Interviewer: What is the target, and where is its site?

Designer: It is a sterol carrier protein domain-containing protein from Fictibacillus, possibly just one domain. The site mainly joins the two ends of its chain. Every structure and binding outcome here is predicted, not measured.

Interviewer: The target sequence is MARIVDVEGFLKQYPFKAIESPISISVTDEKAEWNNRTYSISQNEIVSKPASEKGMLSMDVQTLTAVLLGSQKPAFLHECGRISGKKEDVLQFEQCITKLPAAFIDFF

The starting antibody Fv is VH: EVQLVESGGGLVQPGGSLKLSCAASGFTFSDNAVHWVRQASGKGLEWVGRILSWRLGYATAYAASMRGRLTISRDDSKNTAFLQMNSLKSDDTAMYYCVISLGWSKRQWGQGTLVTVSS VL: DIVMTQSPLSLSVTPGEPASISCRSSQSLLLDEEYNFLEWYLQKPGQSPQPLIYLASNRASGVPDRFSGSGSGTDFTLKIIRVEAEDAGTYYCMQSWQLPFTFGQGTRLEIK

The two are predicted to dock like this:
């Protein structure tokens, strides 16, 4: 199973679709403490903030991996309770997700 | 300068096992995915499997025809990837190449190591 | 699996003349209207495949400028402006959009 070990590094390389307003995501990771942060995602910038600054959305690193690698849609994960946040914010996040080619993750 | 050298090929009987190595130099090996591709004599190229970098937890994937018979691993401290093959069949006879991803769609191939599965 | 179809499967070219090889994928290989995850390789007799083109149109290091790649989405072309004797071999396209990575059948280029 793929698992993002460096969330900030991965987000900085991820080719998000057009982002009309910043999206903030609080990530939890039981194994890699450096991933326990809130990430603000805008068109040209990823800003890492302390976990105490709660984001619009909250999810664990496994859920974030499934979304970014295209295994599961954010809306589905929200219905299952794996993503916390307002439905409109989840849909905004989903619109920014692109399909990653397999070759993208070969070198990031 | 980037170099890849495969080794460990040879003659093995059906049902046998073989472990191939891919030794890399001239770049930061730990950042790169490693793929294995094979080519039977006079035939086309077939992707066999790959292992991702440490950044994605060394996640592996395998071709359906090989699932359950292969293990791909790596030792980043030795700049080496491995292909363990078990339960070999005669139609596994091929040249086996390691292929390192150096970027999006950029790849470096080794020279290959020949595996012959015959009674 | 994405099926890669090359044509022609064999091509005989007089030195100095152009050559063109087509590759079609069963699914789009395009990311962000910009990047096509298609590669071209040349396998000379007795050698491993060597990279020619990455991301559909970029020449790999050391590849002469008589080689060019073009196309987008599902239809791709490799062109050689003036074929030389050293260009003989089998040309493969490969998609790296999804696993398993898949190759075209190969196009054998003969010089004559």
């Amino acid at each position: 199973m793929a698992r993002i070990v460096d969330v900030e590094g991965f987000l900085k390389q991820y080719p998000f679709k057009a982002i009309e307003s910043p999206i903030s995501i609080s990530v939890t990771d039981e194994k890699a403490e450096w991933n326990n942060r809130t990430y603000s995602i805008s068109q040209n910038e990823i800003v890492s903030k302390p976990a105490s600054e709660k984001g619009m959305l909250s999810m664990d690193v496994q859920t974030l991996t499934a979304v970014l690698l295209g295994s599961q849609k954010p809306a589905f994960l929200h219905e299952c309770g794996r993503i916390s946040g307002k439905k409109e914010d989840v849909l905004q996040f989903e619109q920014c997700i692109t399909k990653l080619p397999a070759a993208f993750i070969d070198f990031f | 300068e980037v170099q890849l050298v495969e080794s460990g090929g040879g003659l093995v009987q059906p049902g046998g096992s073989l472990k191939l190595s891919c030794a890399a130099s001239g770049f930061t090996f730990s950042d790169n995915a490693v793929h294995w591709v094979r080519q039977a004599s006079g035939k086309g190229l077939e992707w066999v499997g790959r292992i991702l970098s440490w950044r994605l937890g060394y996640a592996t994937a395998y071709a359906a025809s090989m699932r359950g018979r292969l293990t791909i691993s790596r030792d980043d401290s030795k700049n080496t990837a491995f292909l363990q093959m078990n339960s070999l069949k005669s139609d596994d006879t091929a040249m086996y190449y390691c292929v390192i991803s150096l970027g999006w769609s950029k790849r470096q191939w080794g020279q290959g190591t020949l595996v012959t599965v015959s009674s | 699996d994405i099926v890669m179809t090359q044509s022609p499967l064999s091509l005989s070219v007089t030195p100095g003349e152009p050559a063109s090889i087509s590759c079609r994928s069963s699914q789009s290989l395009l990311l962000d209207e910009e990047y096509n995850f298609l590669e071209w390789y040349l396998q000379k007799p007795g050698q491993s495949p060597q990279p020619l083109i990455y991301l559909a149109s970029n020449r790999a290091s050391g590849v002469p400028d008589r080689f060019s790649g073009s196309g987008s989405g599902t239809d791709f072309t490799l062109k050689i402006i003036r074929v030389e004797a050293e260009d003989a071999g089998t040309y493969y396209c490969m998609q790296s959009w999804q696993l398993p990575f898949t190759f075209g059948q190969g196009t054998r280029l003969e010089i004559k």

Designer: HC and LC mark its heavy and light chains, each numbered sequentially. Each candidate is compared with the baseline, the best design so far.

Interviewer: Would you expect weaker binding with phenylalanine in place of both LC Ser96 and LC Leu99?

Designer: Yes, far weaker binding is expected. LC Ser96 shares a backbone hydrogen bond with target Ala103, and LC Leu99 rests against target Ala102. The candidate has no reliable bound arrangement; two rings may overcrowd this spot.

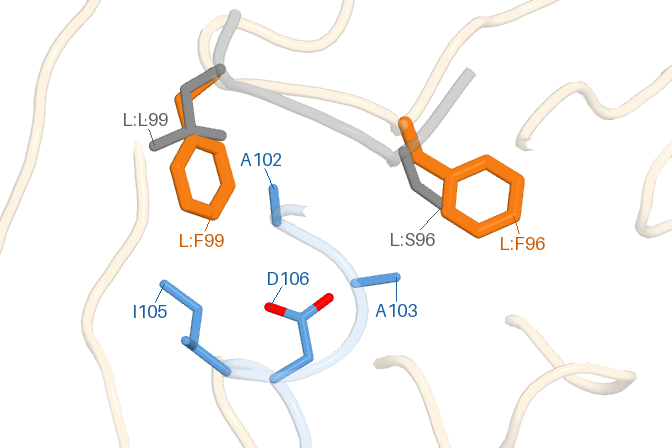
Phenylalanines in place of LC Ser96 and LC Leu99 near target Ala102 and Ala103, with old side chains gray, new ones orange and target residues blue. Throughout, dashed lines are the polar contacts of just the one model drawn; some don't hold up in repeat predictions, and the text doesn't count them.

Interviewer: Does asparagine in place of HC His35, with methionine in place of HC Trp54, qualify as an improvement?

Designer: No, predicted binding falls steeply. The histidine hydrogen-bonds to target Asp106, and the tryptophan covers target Val5. With both replaced, no convincing complex emerges, and either loss could be responsible.

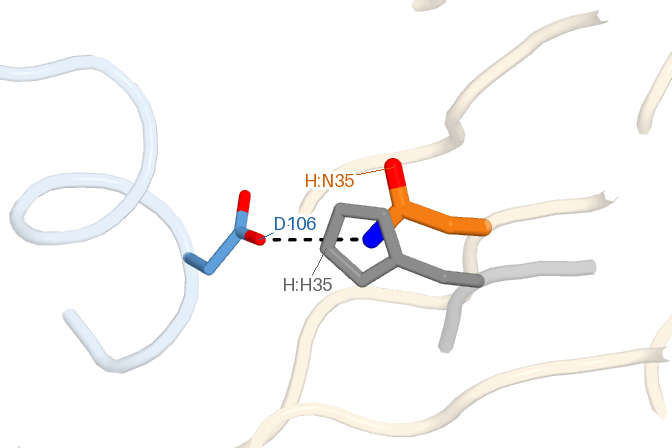
Asparagine in place of HC His35, beside target Asp106.

Interviewer: Is methionine in place of LC Gln98 favourable?

Designer: It is predicted to be neutral. Both side chains only graze target Ala102, so a more hydrophobic one presumably has little to bury. The starting design remains the baseline.

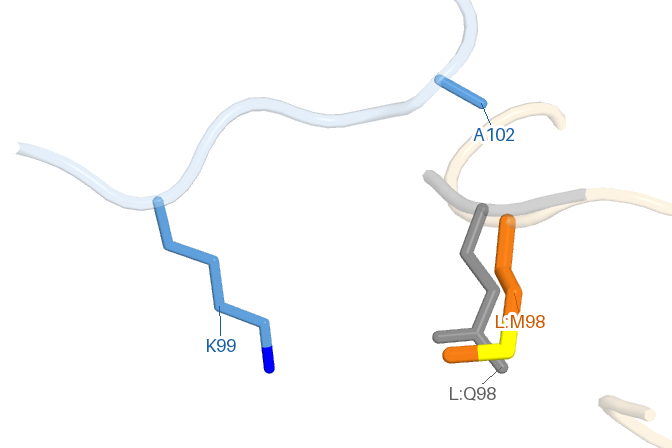
Methionine in place of LC Gln98, near target Lys99 and Ala102.

Interviewer: Does phenylalanine in place of LC Leu31 make a better binder?

Designer: Yes, in the predictions, and it becomes the baseline. Leucine lies against target Pro101 alone, whereas the ring also reaches target Pro15, Thr98, Leu100 and Phe104. Covering this largely nonpolar patch seems to outweigh contacts lost elsewhere with target Ala102 and Phe108.

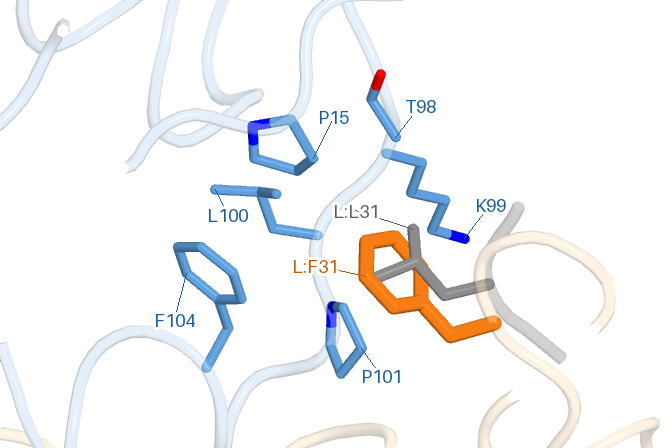
Phenylalanine in place of LC Leu31, among target Pro15, Thr98, Leu100, Pro101 and Phe104.

Interviewer: Should serine in place of HC Ala33, with proline in place of HC Trp104, weaken binding?

Designer: No, comparable binding is expected, so neither is kept. Serine hydrogen-bonds to target Asp106, as alanine's backbone does. Proline trades tryptophan's contact with target Phe104 for one with target Phe107. These look like roughly even exchanges.

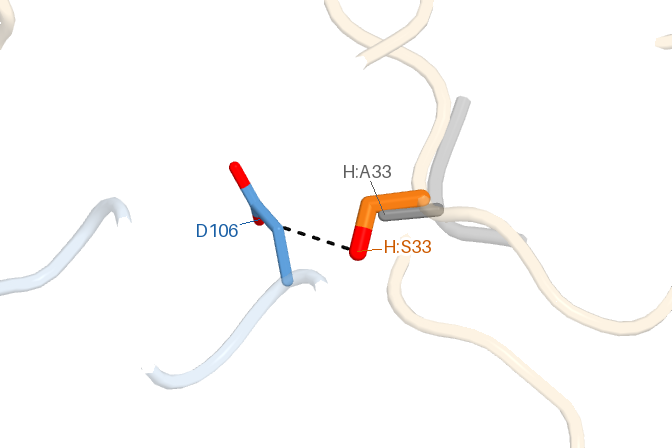
Serine in place of HC Ala33, beside target Asp106.

Interviewer: If only gains count, does phenylalanine in place of LC Trp97 qualify?

Designer: It doesn't; predicted binding goes down. Both rings sit against target Pro101, and the backbone hydrogen bond to target Ala102 survives. Some contacts shift elsewhere, but nothing clearly explains the decline.

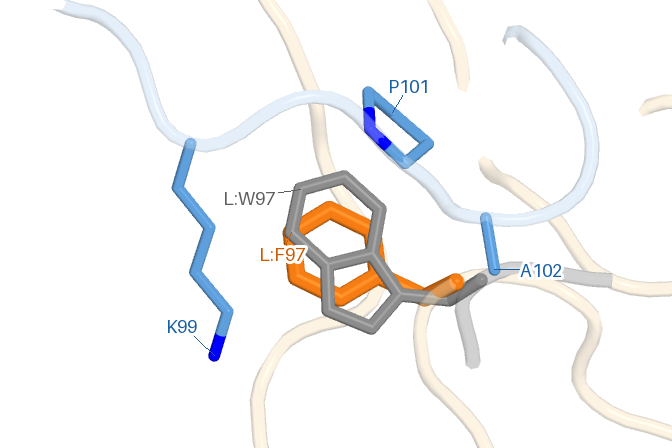
Phenylalanine in place of LC Trp97, near target Lys99, Pro101 and Ala102.

Interviewer: Is asparagine in place of HC Arg107 a favourable mutation?

Designer: No, it is modelled as unfavourable. Arginine forms a salt bridge with target Asp106, while the shorter, neutral asparagine makes no lasting target contact. Hydrogen bonds from HC Ala33 and HC Ser101 to that aspartate also disappear, suggesting that arginine steadies a polar network.

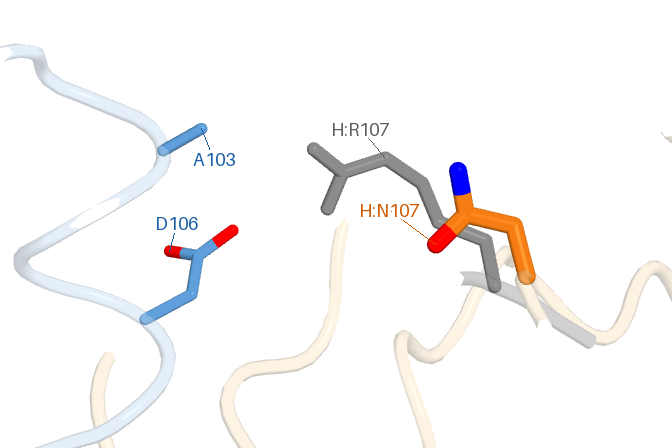
Asparagine in place of HC Arg107, near target Ala103 and Asp106.

Interviewer: With threonine in place of HC Arg55 and phenylalanine in place of LC Trp97, is this a better binder?

Designer: No, it is predicted to be far poorer, with no dependable placement on the target. HC Arg55 pairs backbones with target Val5 and leans on target Phe108. The LC mutation costs less by itself, so the short, branched threonine probably adds to the damage.

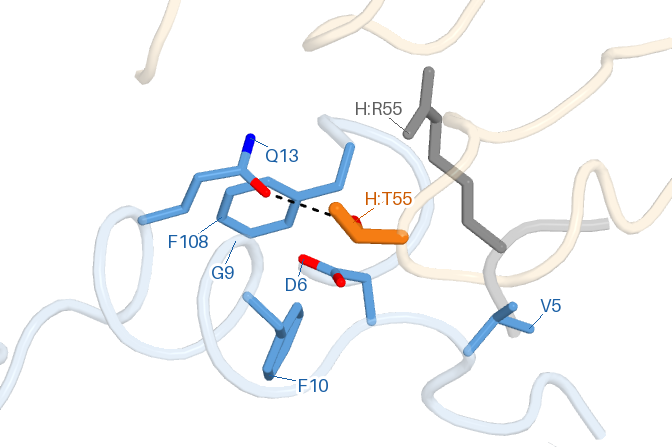
Threonine in place of HC Arg55, near target Val5, Asp6 and Phe108.

Interviewer: Would you anticipate weaker binding from threonine in place of HC Ser101 and arginine in place of LC Phe31?

Designer: Yes, much weaker binding is predicted. Serine hydrogen-bonds to target Asp106, and phenylalanine covers the patch around target Pro101. The candidate yields no trustworthy complex. An extra methyl might crowd the aspartate, or a charge might suit the patch badly; the effects can't be separated.

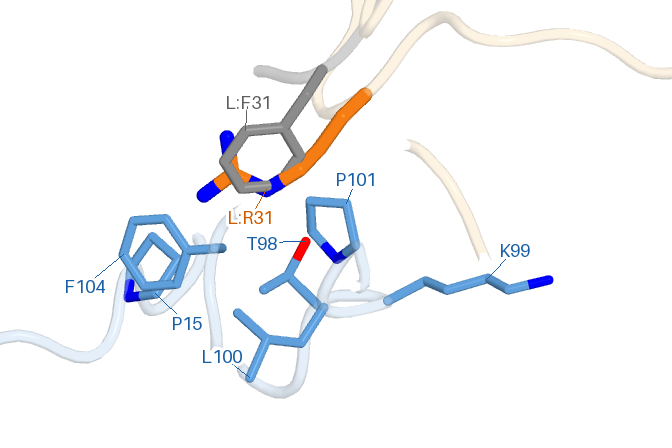
Arginine in place of LC Phe31, near target Thr98, Pro101 and Phe104.

Interviewer: Does tyrosine in place of HC Ala59 count as a gain?

Designer: No, computed binding drops. Either residue contacts target Ala2, so the ring finds no new partner, while HC Leu56 loses target Ile105 and LC Phe31 loses target Leu100. The bulk may nudge the antibody, though those contacts also lapse in neutral candidates.

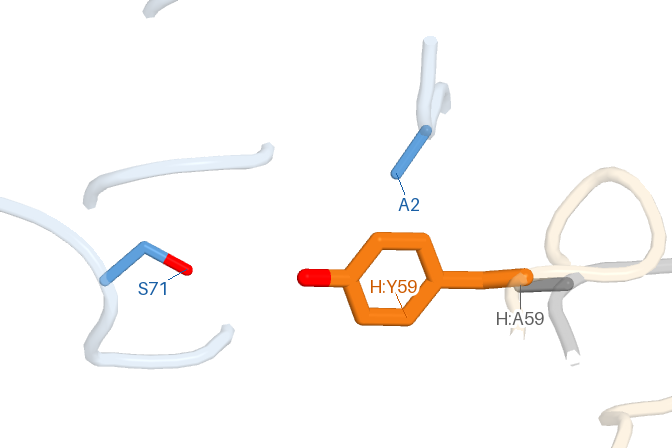
Tyrosine in place of HC Ala59, near target Ala2 and Ser71.

Interviewer: Is it favourable to put aspartate in place of HC Leu52 and lysine in place of LC Phe31?

Designer: No, the prediction is strongly unfavourable. Leucine nestles against target Ile105, which aspartate hardly reaches. Lysine keeps target Pro101 and hydrogen-bonds to target Thr98 and the backbone of target Lys99, but gives up the ring's other contacts. Two charges on largely nonpolar surfaces probably cost more than those bonds repay.

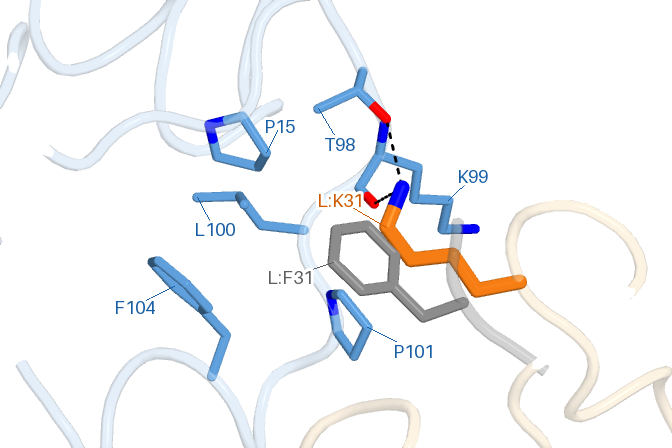
Lysine in place of LC Phe31, near target Thr98, Lys99 and Pro101.

Interviewer: Does phenylalanine in place of HC Leu102 beat the baseline?

Designer: No, they are predicted to be on par. Each only brushes target Phe107, so the ring apparently gains no useful aromatic pairing.

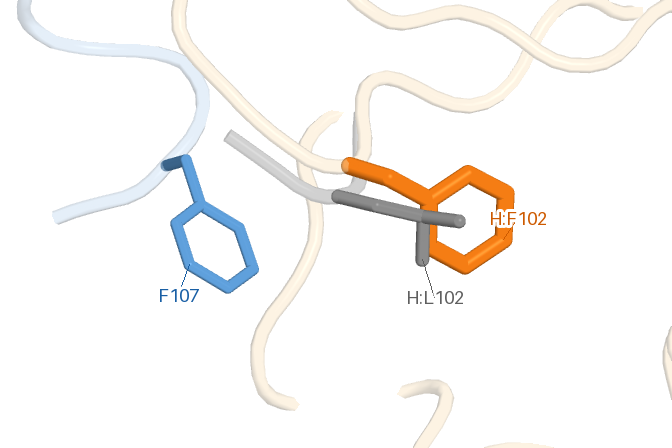
Phenylalanine in place of HC Leu102, near target Phe107.

Interviewer: Should binding suffer with phenylalanine in place of HC Ser101 and isoleucine in place of LC Phe37?

Designer: Yes, weaker binding is expected. Serine's hydrogen bond to target Asp106 goes, the new ring scarcely meets the target, and HC Arg107 loses its salt bridge. Isoleucine keeps target Pro101 but loses target Ala103. Either mutation could contribute.

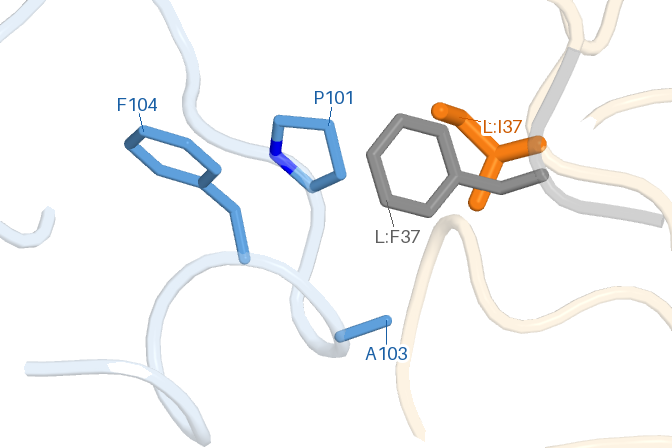
Isoleucine in place of LC Phe37, near target Pro101, Ala103 and Phe104.

Interviewer: Does tyrosine in place of HC Trp54, with lysine in place of HC Gly103, qualify as progress?

Designer: No, predicted binding is flat. Tyrosine has less contact with target Val5 than tryptophan does, and lysine, like glycine, only skims target Phe107. New contacts from HC Ser101 and HC Trp104 to that phenylalanine may offset the losses. The baseline still carries just the LC Phe31 mutation.

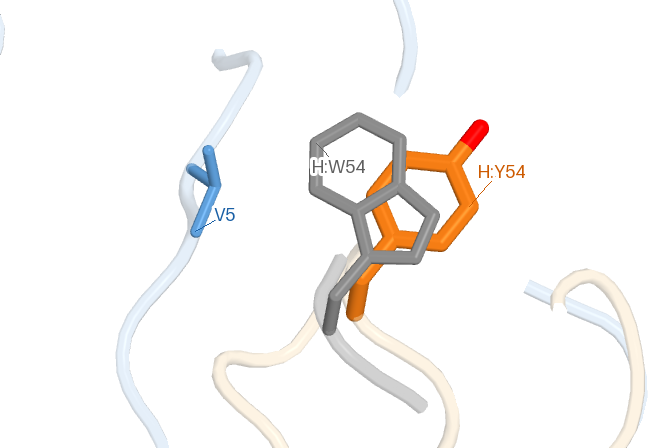
Tyrosine in place of HC Trp54, beside target Val5.

Interviewer: Is alanine in place of HC Gly57, with proline in place of HC Trp104, favourable?

Designer: Yes, it is predicted to be favourable, and both are kept. Alanine settles against target Arg3, which glycine hardly meets. Proline gives up target Phe104 and only grazes target Phe107, while HC Ser101 gains contact there. Both mutations might stiffen their loops. The proline also appears in a neutral pair, which hints that alanine matters, but neither is tested alone.

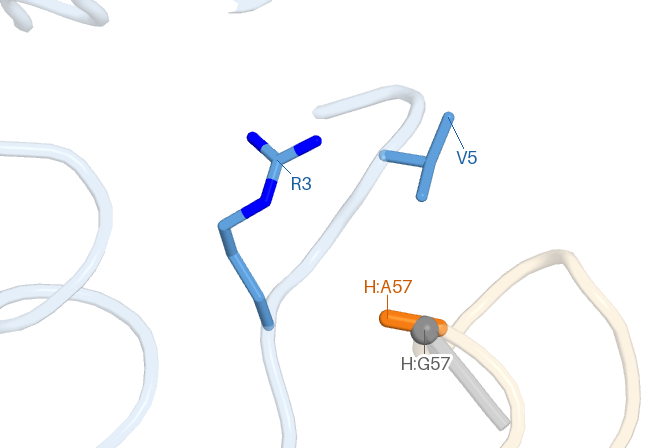
Alanine in place of HC Gly57, near target Arg3 and Val5.

Interviewer: Which design is best overall?

Designer: The one with LC Phe31, HC Ala57 and HC Pro104. It is predicted to bind far better than the start, with a confidently modelled interface.

Its sequence is VH: EVQLVESGGGLVQPGGSLKLSCAASGFTFSDNAVHWVRQASGKGLEWVGRILSWRLAYATAYAASMRGRLTISRDDSKNTAFLQMNSLKSDDTAMYYCVISLGPSKRQWGQGTLVTVSS VL: DIVMTQSPLSLSVTPGEPASISCRSSQSLLFDEEYNFLEWYLQKPGQSPQPLIYLASNRASGVPDRFSGSGSGTDFTLKIIRVEAEDAGTYYCMQSWQLPFTFGQGTRLEIK

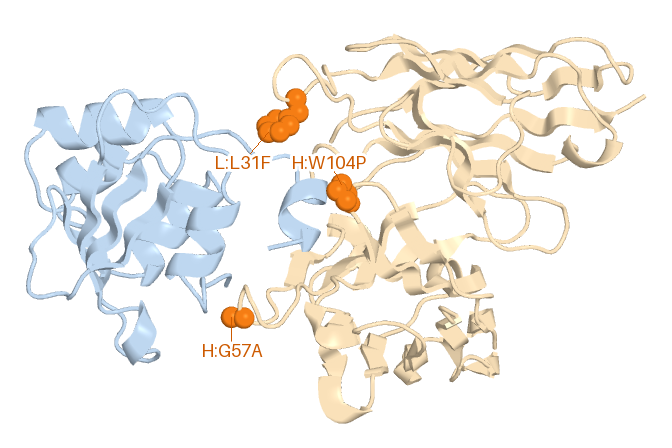
The whole final complex, with the target pale blue, the binder pale orange and side chains that differ from the start as orange spheres.

Interviewer: What does this target want from a binder?

Designer: The predictions favour surrounding target Asp106 with polar partners: a positive charge at HC Arg107 and hydrogen-bond donors at HC His35 and HC Ser101. Around target Pro101 they favour aromatic rings, with phenylalanine over leucine at LC 31, tryptophan over phenylalanine at LC 97, and LC Phe37 retained. LC Ser96 and LC Trp97 also pair backbones with target Ala103 and Ala102.

Target Ile105, Ile4 and Phe10 meet nonpolar side chains, HC Leu52 and HC Leu56. Along the target's first residues, the favoured design keeps HC Arg55, with its backbone bond to target Val5, and small alanines at HC 57 and HC 59.

The predictions argue against losing the salt bridge or adding a bulky ring at HC 59. Paired mutations suggest, less firmly, avoiding charges at LC 31 and HC 52 and rings at LC 96, LC 99 and HC 101. Swaps at the fringe, such as LC 98 and HC 102, offer no predicted gain.